Fitting an antibody to an Enterococcus DUF739 protein

The surface this antibody Fv covers on its target, a DUF739 family protein from Enterococcus, combines helices and short loops, with charged side chains lying beside hydrophobic ones. All structures and binding changes described here are computed predictions, not measurements.

Target: MMVLYRKPNSLEGKRVKKIDIVYDYELLKDKISEKGLTQETLAPKLNMSRTSLNLKMNSKSNFTQTEIKVMAELLNIPSKELGNYFFKGFVRKNVQNIGEVI

Starting antibody: VH: QVQLQESGPGLVKPSQTLSLTCSFSGFSESIDDIWVGWIRQPSGKGLEWLAHIGLNDYINYNPSLKSRLTISKDTSKNQVSLKITSVTAADTAVYFCARSGVAQSYFDSWGQGTLVTVSS VL: DIQMTQSTSSLSASVGDRVTITCRASQSVADFLNWYQQKPGKAVKLLIYWASKLQSGVPSRFSGSGSGTDYTLTISSLQQEDFATYFCQQSYGTPATFGQGTKLEIK

The predicted pose of the binder on its target:
Amino acid sequence: MMVLYRKPNSLEGKRVKKIDIVYDYELLKDKISEKGLTQETLAPKLNMSRTSLNLKMNSKSNFTQTEIKVMAELLNIPSKELGNYFFKGFVRKNVQNIGEVI
Amino acid sequence: QVQLQESGPGLVKPSQTLSLTCSFSGFSESIDDIWVGWIRQPSGKGLEWLAHIGLNDYINYNPSLKSRLTISKDTSKNQVSLKITSVTAADTAVYFCARSGVAQSYFDSWGQGTLVTVSS
Amino acid sequence: DIQMTQSTSSLSASVGDRVTITCRASQSVADFLNWYQQKPGKAVKLLIYWASKLQSGVPSRFSGSGSGTDYTLTISSLQQEDFATYFCQQSYGTPATFGQGTKLEIK
Repeated sequence: MMVLYRKPNSLEGKRVKKIDIVYDYELLKDKISEKGLTQETLAPKLNMSRTSLNLKMNSKSNFTQTEIKVMAELLNIPSKELGNYFFKGFVRKNVQNIGEVI
Repeated sequence: QVQLQESGPGLVKPSQTLSLTCSFSGFSESIDDIWVGWIRQPSGKGLEWLAHIGLNDYINYNPSLKSRLTISKDTSKNQVSLKITSVTAADTAVYFCARSGVAQSYFDSWGQGTLVTVSS
Repeated sequence: DIQMTQSTSSLSASVGDRVTITCRASQSVADFLNWYQQKPGKAVKLLIYWASKLQSGVPSRFSGSGSGTDYTLTISSLQQEDFATYFCQQSYGTPATFGQGTKLEIK
């Protein structure tokens, strides 16, 4: 009988180009501040650490659909506005290349 | 609608561990998808929040009581448990479990409460 | 800890009266302020969440208002069944904390 191991998905010797979207969260940041929230008070409400929230706010990790839904309810963001708050962004081809070129 | 029922020992001696169980029925969501909190009320006094447990077993404790509390979830039994170690008379209270609403920001369904008395 | 103060411990009113109950926080709670009703022998009932949102199944005579540190529960036309103790509670910070309660007695 074989036991299958699941390694972390970081394949260090493999040059894999990742689609990387840098989201514009400025409206979201403004809304969070307007409600009197900080990353420290908001993160537990999203079932995450402050560090994890910071990574997501800096486009180092993505929000899940559940997290977006909870944030929209907490911040009173109408569903028709979700695009403006969570999905404005652009593909950044250079994120991995910046480390290589320099 | 979620129905919650607390179960506890009734009487506990000082220095022992108090164990409480919250049982769930009548819900359309998995117990893994809800947040549960514990609140207590000493006789004639205000309410005190103790702990929350929710998605991915993420846990928050009242910092003033954190060293004495353990909250856990048993999906197979559809139950949430709270343990309080080293009890004193100050732990005599009615203990409630409650379902939390969005982002643990309110308690939208409560159990009836169970009285626990700490006495020699 | 964020302290929640309900300065009135007991008040009396008649059926049909407009009743207000106030709650003050020791710091802004950013509308993460909830109101509960507690009756002897019954489960605690959520009335108002996030300062002003009416919980499903709660009569519309209940309303919440306020912001920052000062919040109010209003019963616009008091009914016989509204005899109870009312608690405010903040969920902005950890730990969540409750006011000491206001007992509403109906004349």

Antibody residues carry H: for the heavy chain or L: for the light, target residues have no prefix, and numbering is sequential along each chain. Each variant is made from the template, the best design so far.

What does H:V102M/L:S91E do, given that H:Val102 rests against Glu73 and the L:Ser91 backbone hydrogen-bonds to Lys45?

Prediction: The pair weakens binding. The model cannot place this variant reliably, so contacts offer no explanation.

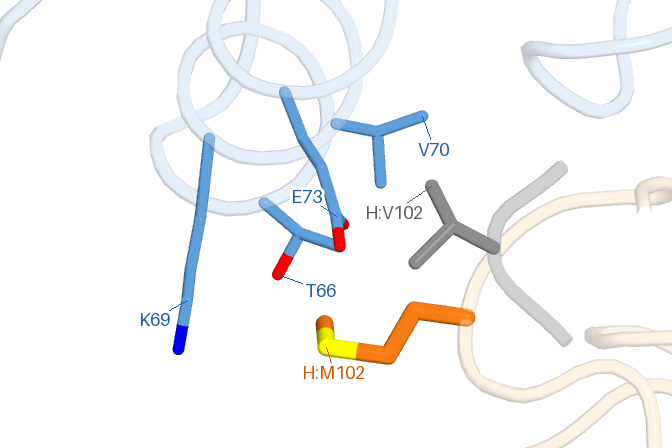
H:V102M near Thr66, Lys69, Val70 and Glu73, with the old side chain gray, the new one orange and target residues blue. The close-ups each come from a single predicted structure, whose polar contacts are dashed; the description keeps to bonds found in a majority of the models.

H:Ala103 sits against Lys45 and Leu74, and L:Trp50 against Glu73 and Leu74. How does H:A103R/L:W50M fare?

Prediction: This variant is far less likely to bind, and its position is uncertain. Arginine may crowd and repel Lys45, while methionine lacks tryptophan's broad face.

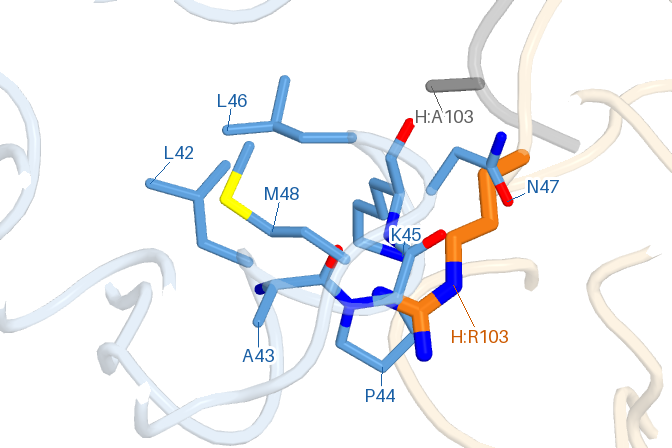
H:A103R beside target residues Leu42 to Met48, with the variant overlaid on the template's pose.

What follows from H:N60L/H:V102E/H:Q104R, where H:Asn60 grazes Pro44, H:Val102 meets Glu73 and H:Gln104 hydrogen-bonds to the Pro44 backbone?

Prediction: The complex is greatly destabilized, with no dependable arrangement. Glutamate near Glu73 and arginine near Lys45 could both bring like charges together.

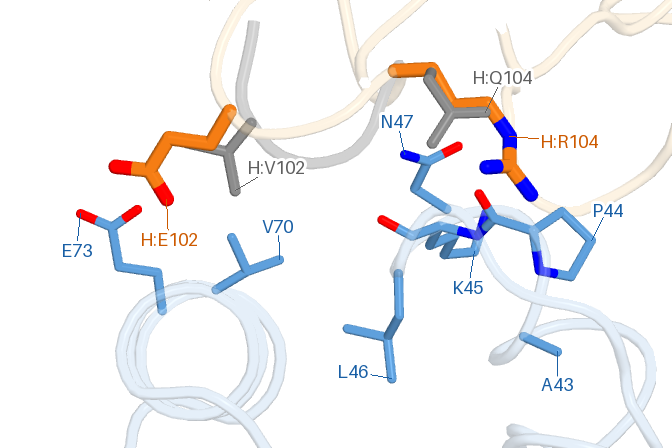
H:Q104R and H:V102E near Pro44, Lys45 and Glu73, with the variant overlaid on the template's pose.

The H:Leu55 backbone hydrogen-bonds to Asn47, and L:Trp50 covers Glu73 and Leu74. What happens with H:L55P/L:W50S?

Prediction: It is inferior by the score. Its contacts are unresolved, but proline may constrain the backbone awkwardly, and serine offers little surface for packing.

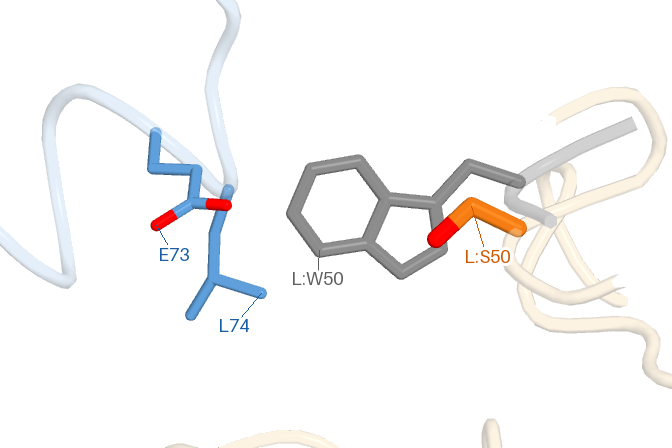
L:W50S beside Glu73 and Leu74.

H:Trp35 leans on Asn47, while L:Thr94 has no consistent partner. What does H:W35N/L:T94Y bring?

Prediction: Binding strengthens, and this variant becomes the template. H:Asn35 only brushes Asn47, while L:Tyr94 settles against Pro44. Aromatic rings pack well on proline, and removing tryptophan may give Asn47 room, so either substitution could be responsible.

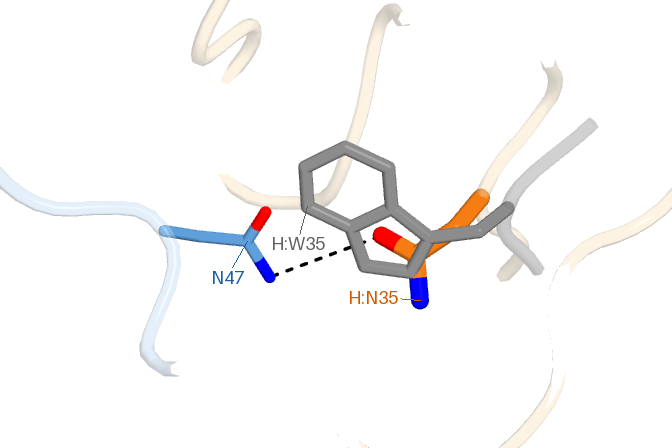
H:W35N beside Asn47.

How does H:G54K/L:S91N compare, when H:Gly54 skims Asn47 and the L:Ser91 backbone bonds to Lys45?

Prediction: The model finds it much less likely to bind and gives it no reliable placement. The glycine's place in CDR-H2 may have no room for lysine, though the light-chain substitution could also contribute.

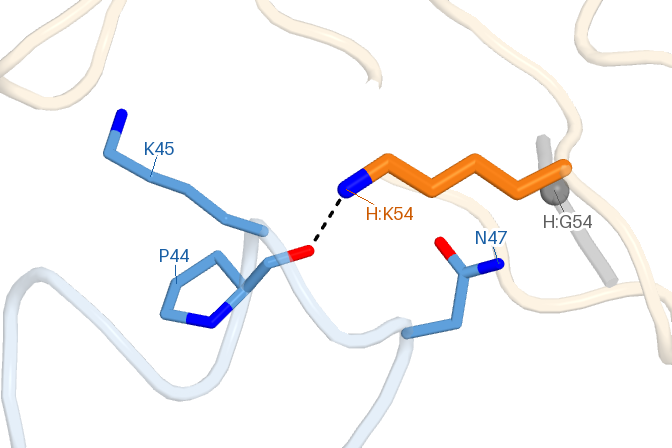
H:G54K near Pro44, Lys45 and Asn47.

H:Asn60 grazes Pro44, H:Ala103 touches Lys45 and Leu74, and H:Gln104 now hydrogen-bonds to both Asn47 and the Pro44 backbone. What comes of H:N60Y/H:A103T/H:Q104S?

Prediction: Binding weakens. H:Tyr60 meets Pro44 and bonds to the Met48 backbone, H:Thr103 lies against Val70 and Leu74, and H:Ser104 keeps only the Asn47 bond. H:His52 gains a bond to Asn47 and H:Tyr58 reaches Ser49, but H:Val102 leaves Glu73 and L:Tyr94 leaves Pro44. The losses apparently outweigh the additions.

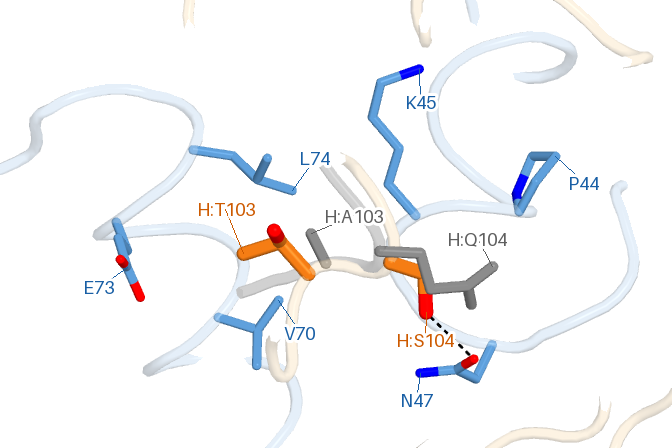
H:A103T and H:Q104S among Pro44, Lys45, Asn47, Val70 and Leu74.

H:Gly54 and H:Leu55 lightly touch Asn47. L:Tyr92 lies across Gly36, Leu37 and Thr41, hydrogen-bonding to the Gly36 backbone and, through its own backbone, to Lys45. What about H:G54R/H:L55V/L:Y92L?

Prediction: The variant is far inferior by the score, and no trustworthy structure emerges. Bulk in place of glycine and loss of the tyrosine ring are both plausible causes.

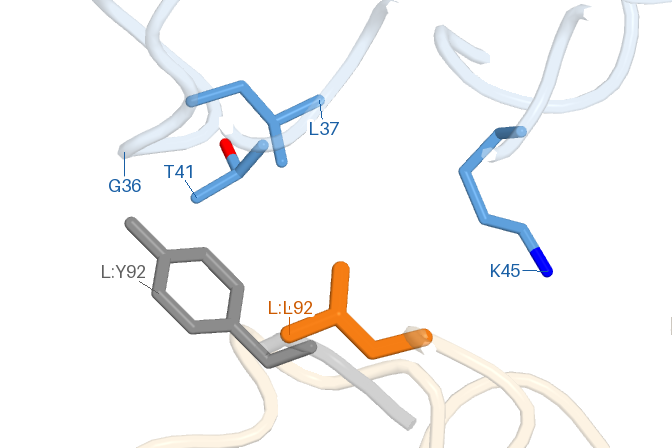
L:Y92L near Gly36, Leu37, Thr41 and Lys45.

What does H:Q104F/L:Y92L do, replacing the glutamine bonded to Pro44 and Asn47 and the tyrosine spanning Gly36, Leu37 and Thr41?

Prediction: It strongly destabilizes the complex. H:Phe104 merely skims Lys45 and Asn47, and L:Leu92 retains only Thr41, although H:Val102 gains Val70. Neither new side chain can hydrogen-bond, which probably accounts for part of the loss.

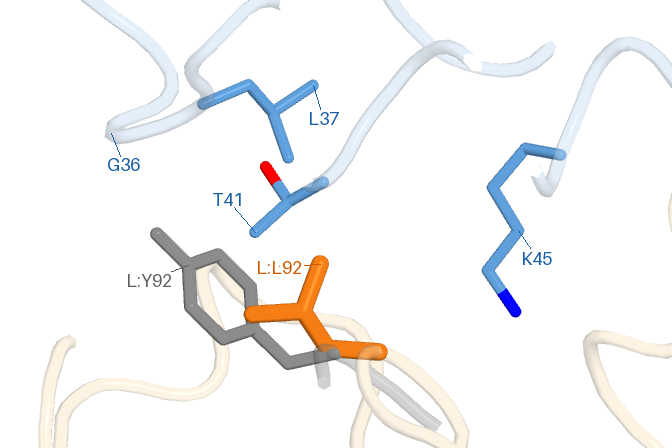
L:Y92L with Gly36, Leu37, Thr41 and Lys45.

With H:Gly54 brushing Asn47, H:Val102 against Glu73 and the L:Ser91 backbone bonded to Lys45, how does H:G54E/H:V102I/L:S91K turn out?

Prediction: Binding weakens sharply, and the geometry is uncertain. L:Lys91 may repel Lys45. Long side chains of either charge have now fared poorly in place of H:Gly54, suggesting limited space, though none is tested alone.

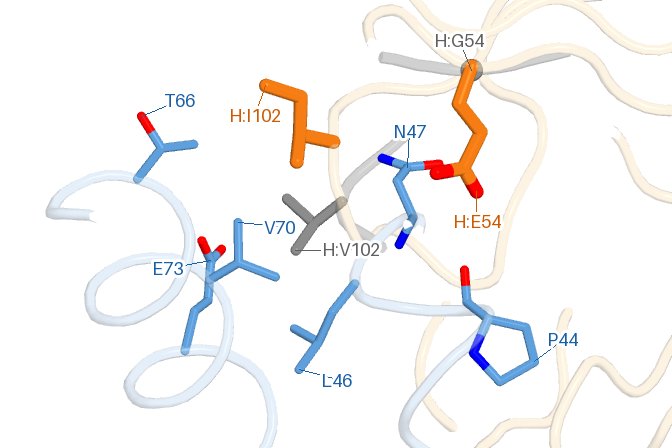
H:V102I and H:G54E near Asn47, Val70 and Glu73, with the variant overlaid on the template's pose.

H:Asn60 grazes Pro44, L:Phe32 contacts Leu37, Lys45 and Leu74, and L:Tyr92 covers the patch around Gly36. What is the effect of H:N60G/L:F32G/L:Y92F?

Prediction: By the model, binding is far less likely. No clear arrangement appears, but glycine presumably leaves a hollow where the L:Phe32 ring sat, and L:Phe92 lacks tyrosine's hydrogen-bonding hydroxyl.

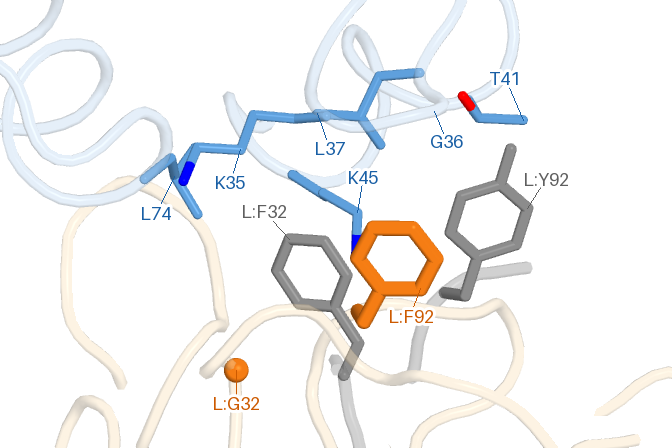
L:Y92F and L:F32G near Gly36, Leu37, Thr41, Lys45 and Leu74.

In the current template, H:Val102 touches Glu73 and the L:Ser91 backbone bonds to Lys45. What does H:V102M/L:S91E do here?

Prediction: The pair stabilizes the complex and is carried forward. L:Glu91 keeps the backbone bond and adds a salt bridge to Lys45, a plausible source of the gain. H:Met102 lies against Lys69 and bonds through its backbone to Asn47. H:Gln104 gives up Asn47 and gains a backbone-to-backbone bond with Lys45, while H:Ala103 leaves Lys45 and Leu74. The same pair is unfavorable in the starting antibody, so its benefit seems to depend on H:W35N/L:T94Y.

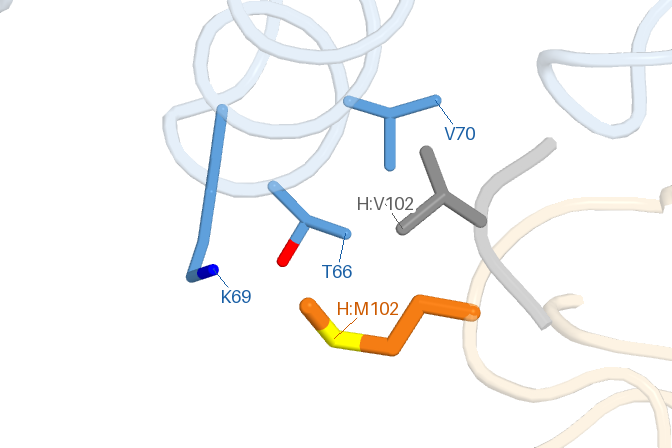
H:V102M near Thr66, Lys69 and Val70, with the previous antibody overlaid on the variant's pose.

What results from H:N60L/H:Q104R, with H:Asn60 just reaching Pro44 and H:Gln104 paired to Lys45 backbone to backbone?

Prediction: Binding is much weaker, and the antibody shifts on the target. H:Leu60 has no lasting contact, the H:Arg104 backbone still bonds to Lys45, and H:Met102 loses Asn47 and Lys69. A long, positive side chain near Lys45 may displace CDR-H3, though the leucine could share the blame.

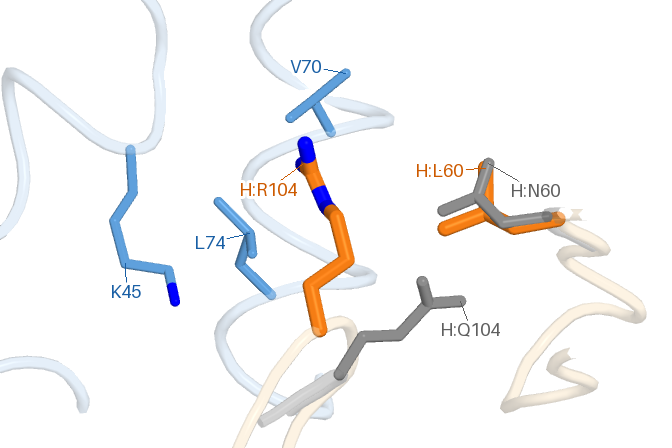
H:Q104R and H:N60L with Lys45, Val70 and Leu74, the template overlaid on the variant's pose.

H:Leu55 now rests on Asn47, H:Asn60 grazes Pro44, and H:Met102 touches Lys69 while its backbone bonds to Asn47. How does H:L55Y/H:N60D/H:M102L fare?

Prediction: Superior by the score, it becomes the template. H:Tyr55 spans Asn47 and Thr66, H:Leu102 keeps the backbone bond and moves against Thr66, and H:Asp60 stays at the fringe of Pro44. H:Asn56 gains a bond to the Asn47 backbone, and H:Tyr58 reaches Ser49. Fuller packing around Asn47 and Thr66 may explain the gain, though no single substitution can be credited.

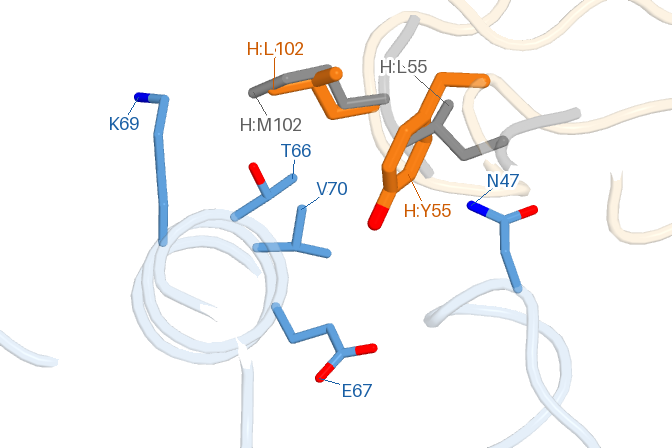
H:M102L and H:L55Y near Asn47, Thr66 and Lys69.

H:Gln104 lies against Pro44 and pairs with the Lys45 backbone, while L:Tyr92 bonds to Gly36 and covers it, Leu37 and Thr41. What does H:Q104Y/L:Y92Q change?

Prediction: The complex is destabilized. H:Tyr104 keeps the backbone pairing and leans on Lys45, L:Gln92 keeps only the Gly36 bond, and H:Tyr58 loses a bond to the Met48 backbone. Preserving a hydrogen bond at L:92 probably cannot make up for the ring's packing.

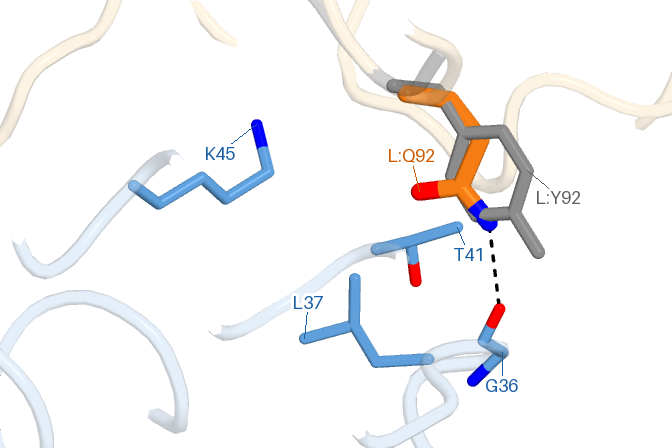
L:Y92Q near Gly36, Leu37, Thr41 and Lys45.

The best design carries H:W35N/H:L55Y/H:N60D/H:V102L/L:S91E/L:T94Y. By the model, it is far more likely to bind than the starting antibody, and its interface is predicted with confidence.

Final antibody: VH: QVQLQESGPGLVKPSQTLSLTCSFSGFSESIDDINVGWIRQPSGKGLEWLAHIGYNDYIDYNPSLKSRLTISKDTSKNQVSLKITSVTAADTAVYFCARSGLAQSYFDSWGQGTLVTVSS VL: DIQMTQSTSSLSASVGDRVTITCRASQSVADFLNWYQQKPGKAVKLLIYWASKLQSGVPSRFSGSGSGTDYTLTISSLQQEDFATYFCQQEYGYPATFGQGTKLEIK

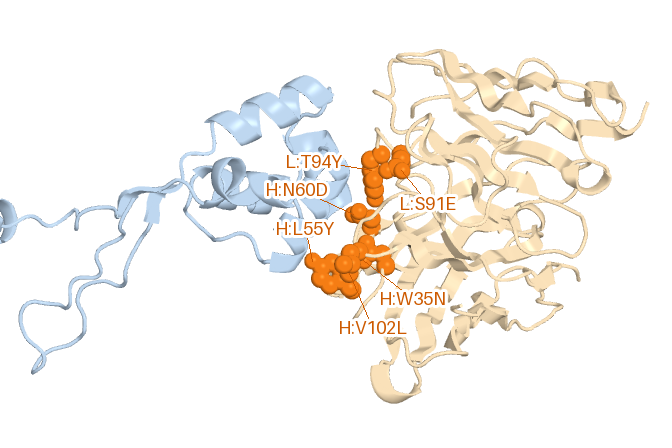
The whole final complex, with the target pale blue, the antibody pale orange and side chains that differ from the start as orange spheres.

The predictions favor a binder built around Lys45 and Asn47. Lys45 takes a salt bridge from glutamate at L:91, favorable once H:Asn35 and L:Tyr94 are present, and a backbone bond from H:Gln104, which also rests on Pro44. Asn47 takes hydrogen bonds from H:Asn35, H:Asn56 and the H:Leu102 backbone, with tyrosines at H:55 and H:58 packed around it and H:Tyr55 and H:Leu102 reaching Thr66. The aromatic L:Phe32, L:Trp50 and L:Tyr92 cover the surface around Gly36, Leu37 and Leu74.

The predictions disfavor removing those light-chain rings, putting long side chains at H:54, replacing H:Gln104, or adding positive charge near Lys45 at L:91, H:103 or H:104. Each of these lessons comes from combined substitutions and may change with the surrounding template.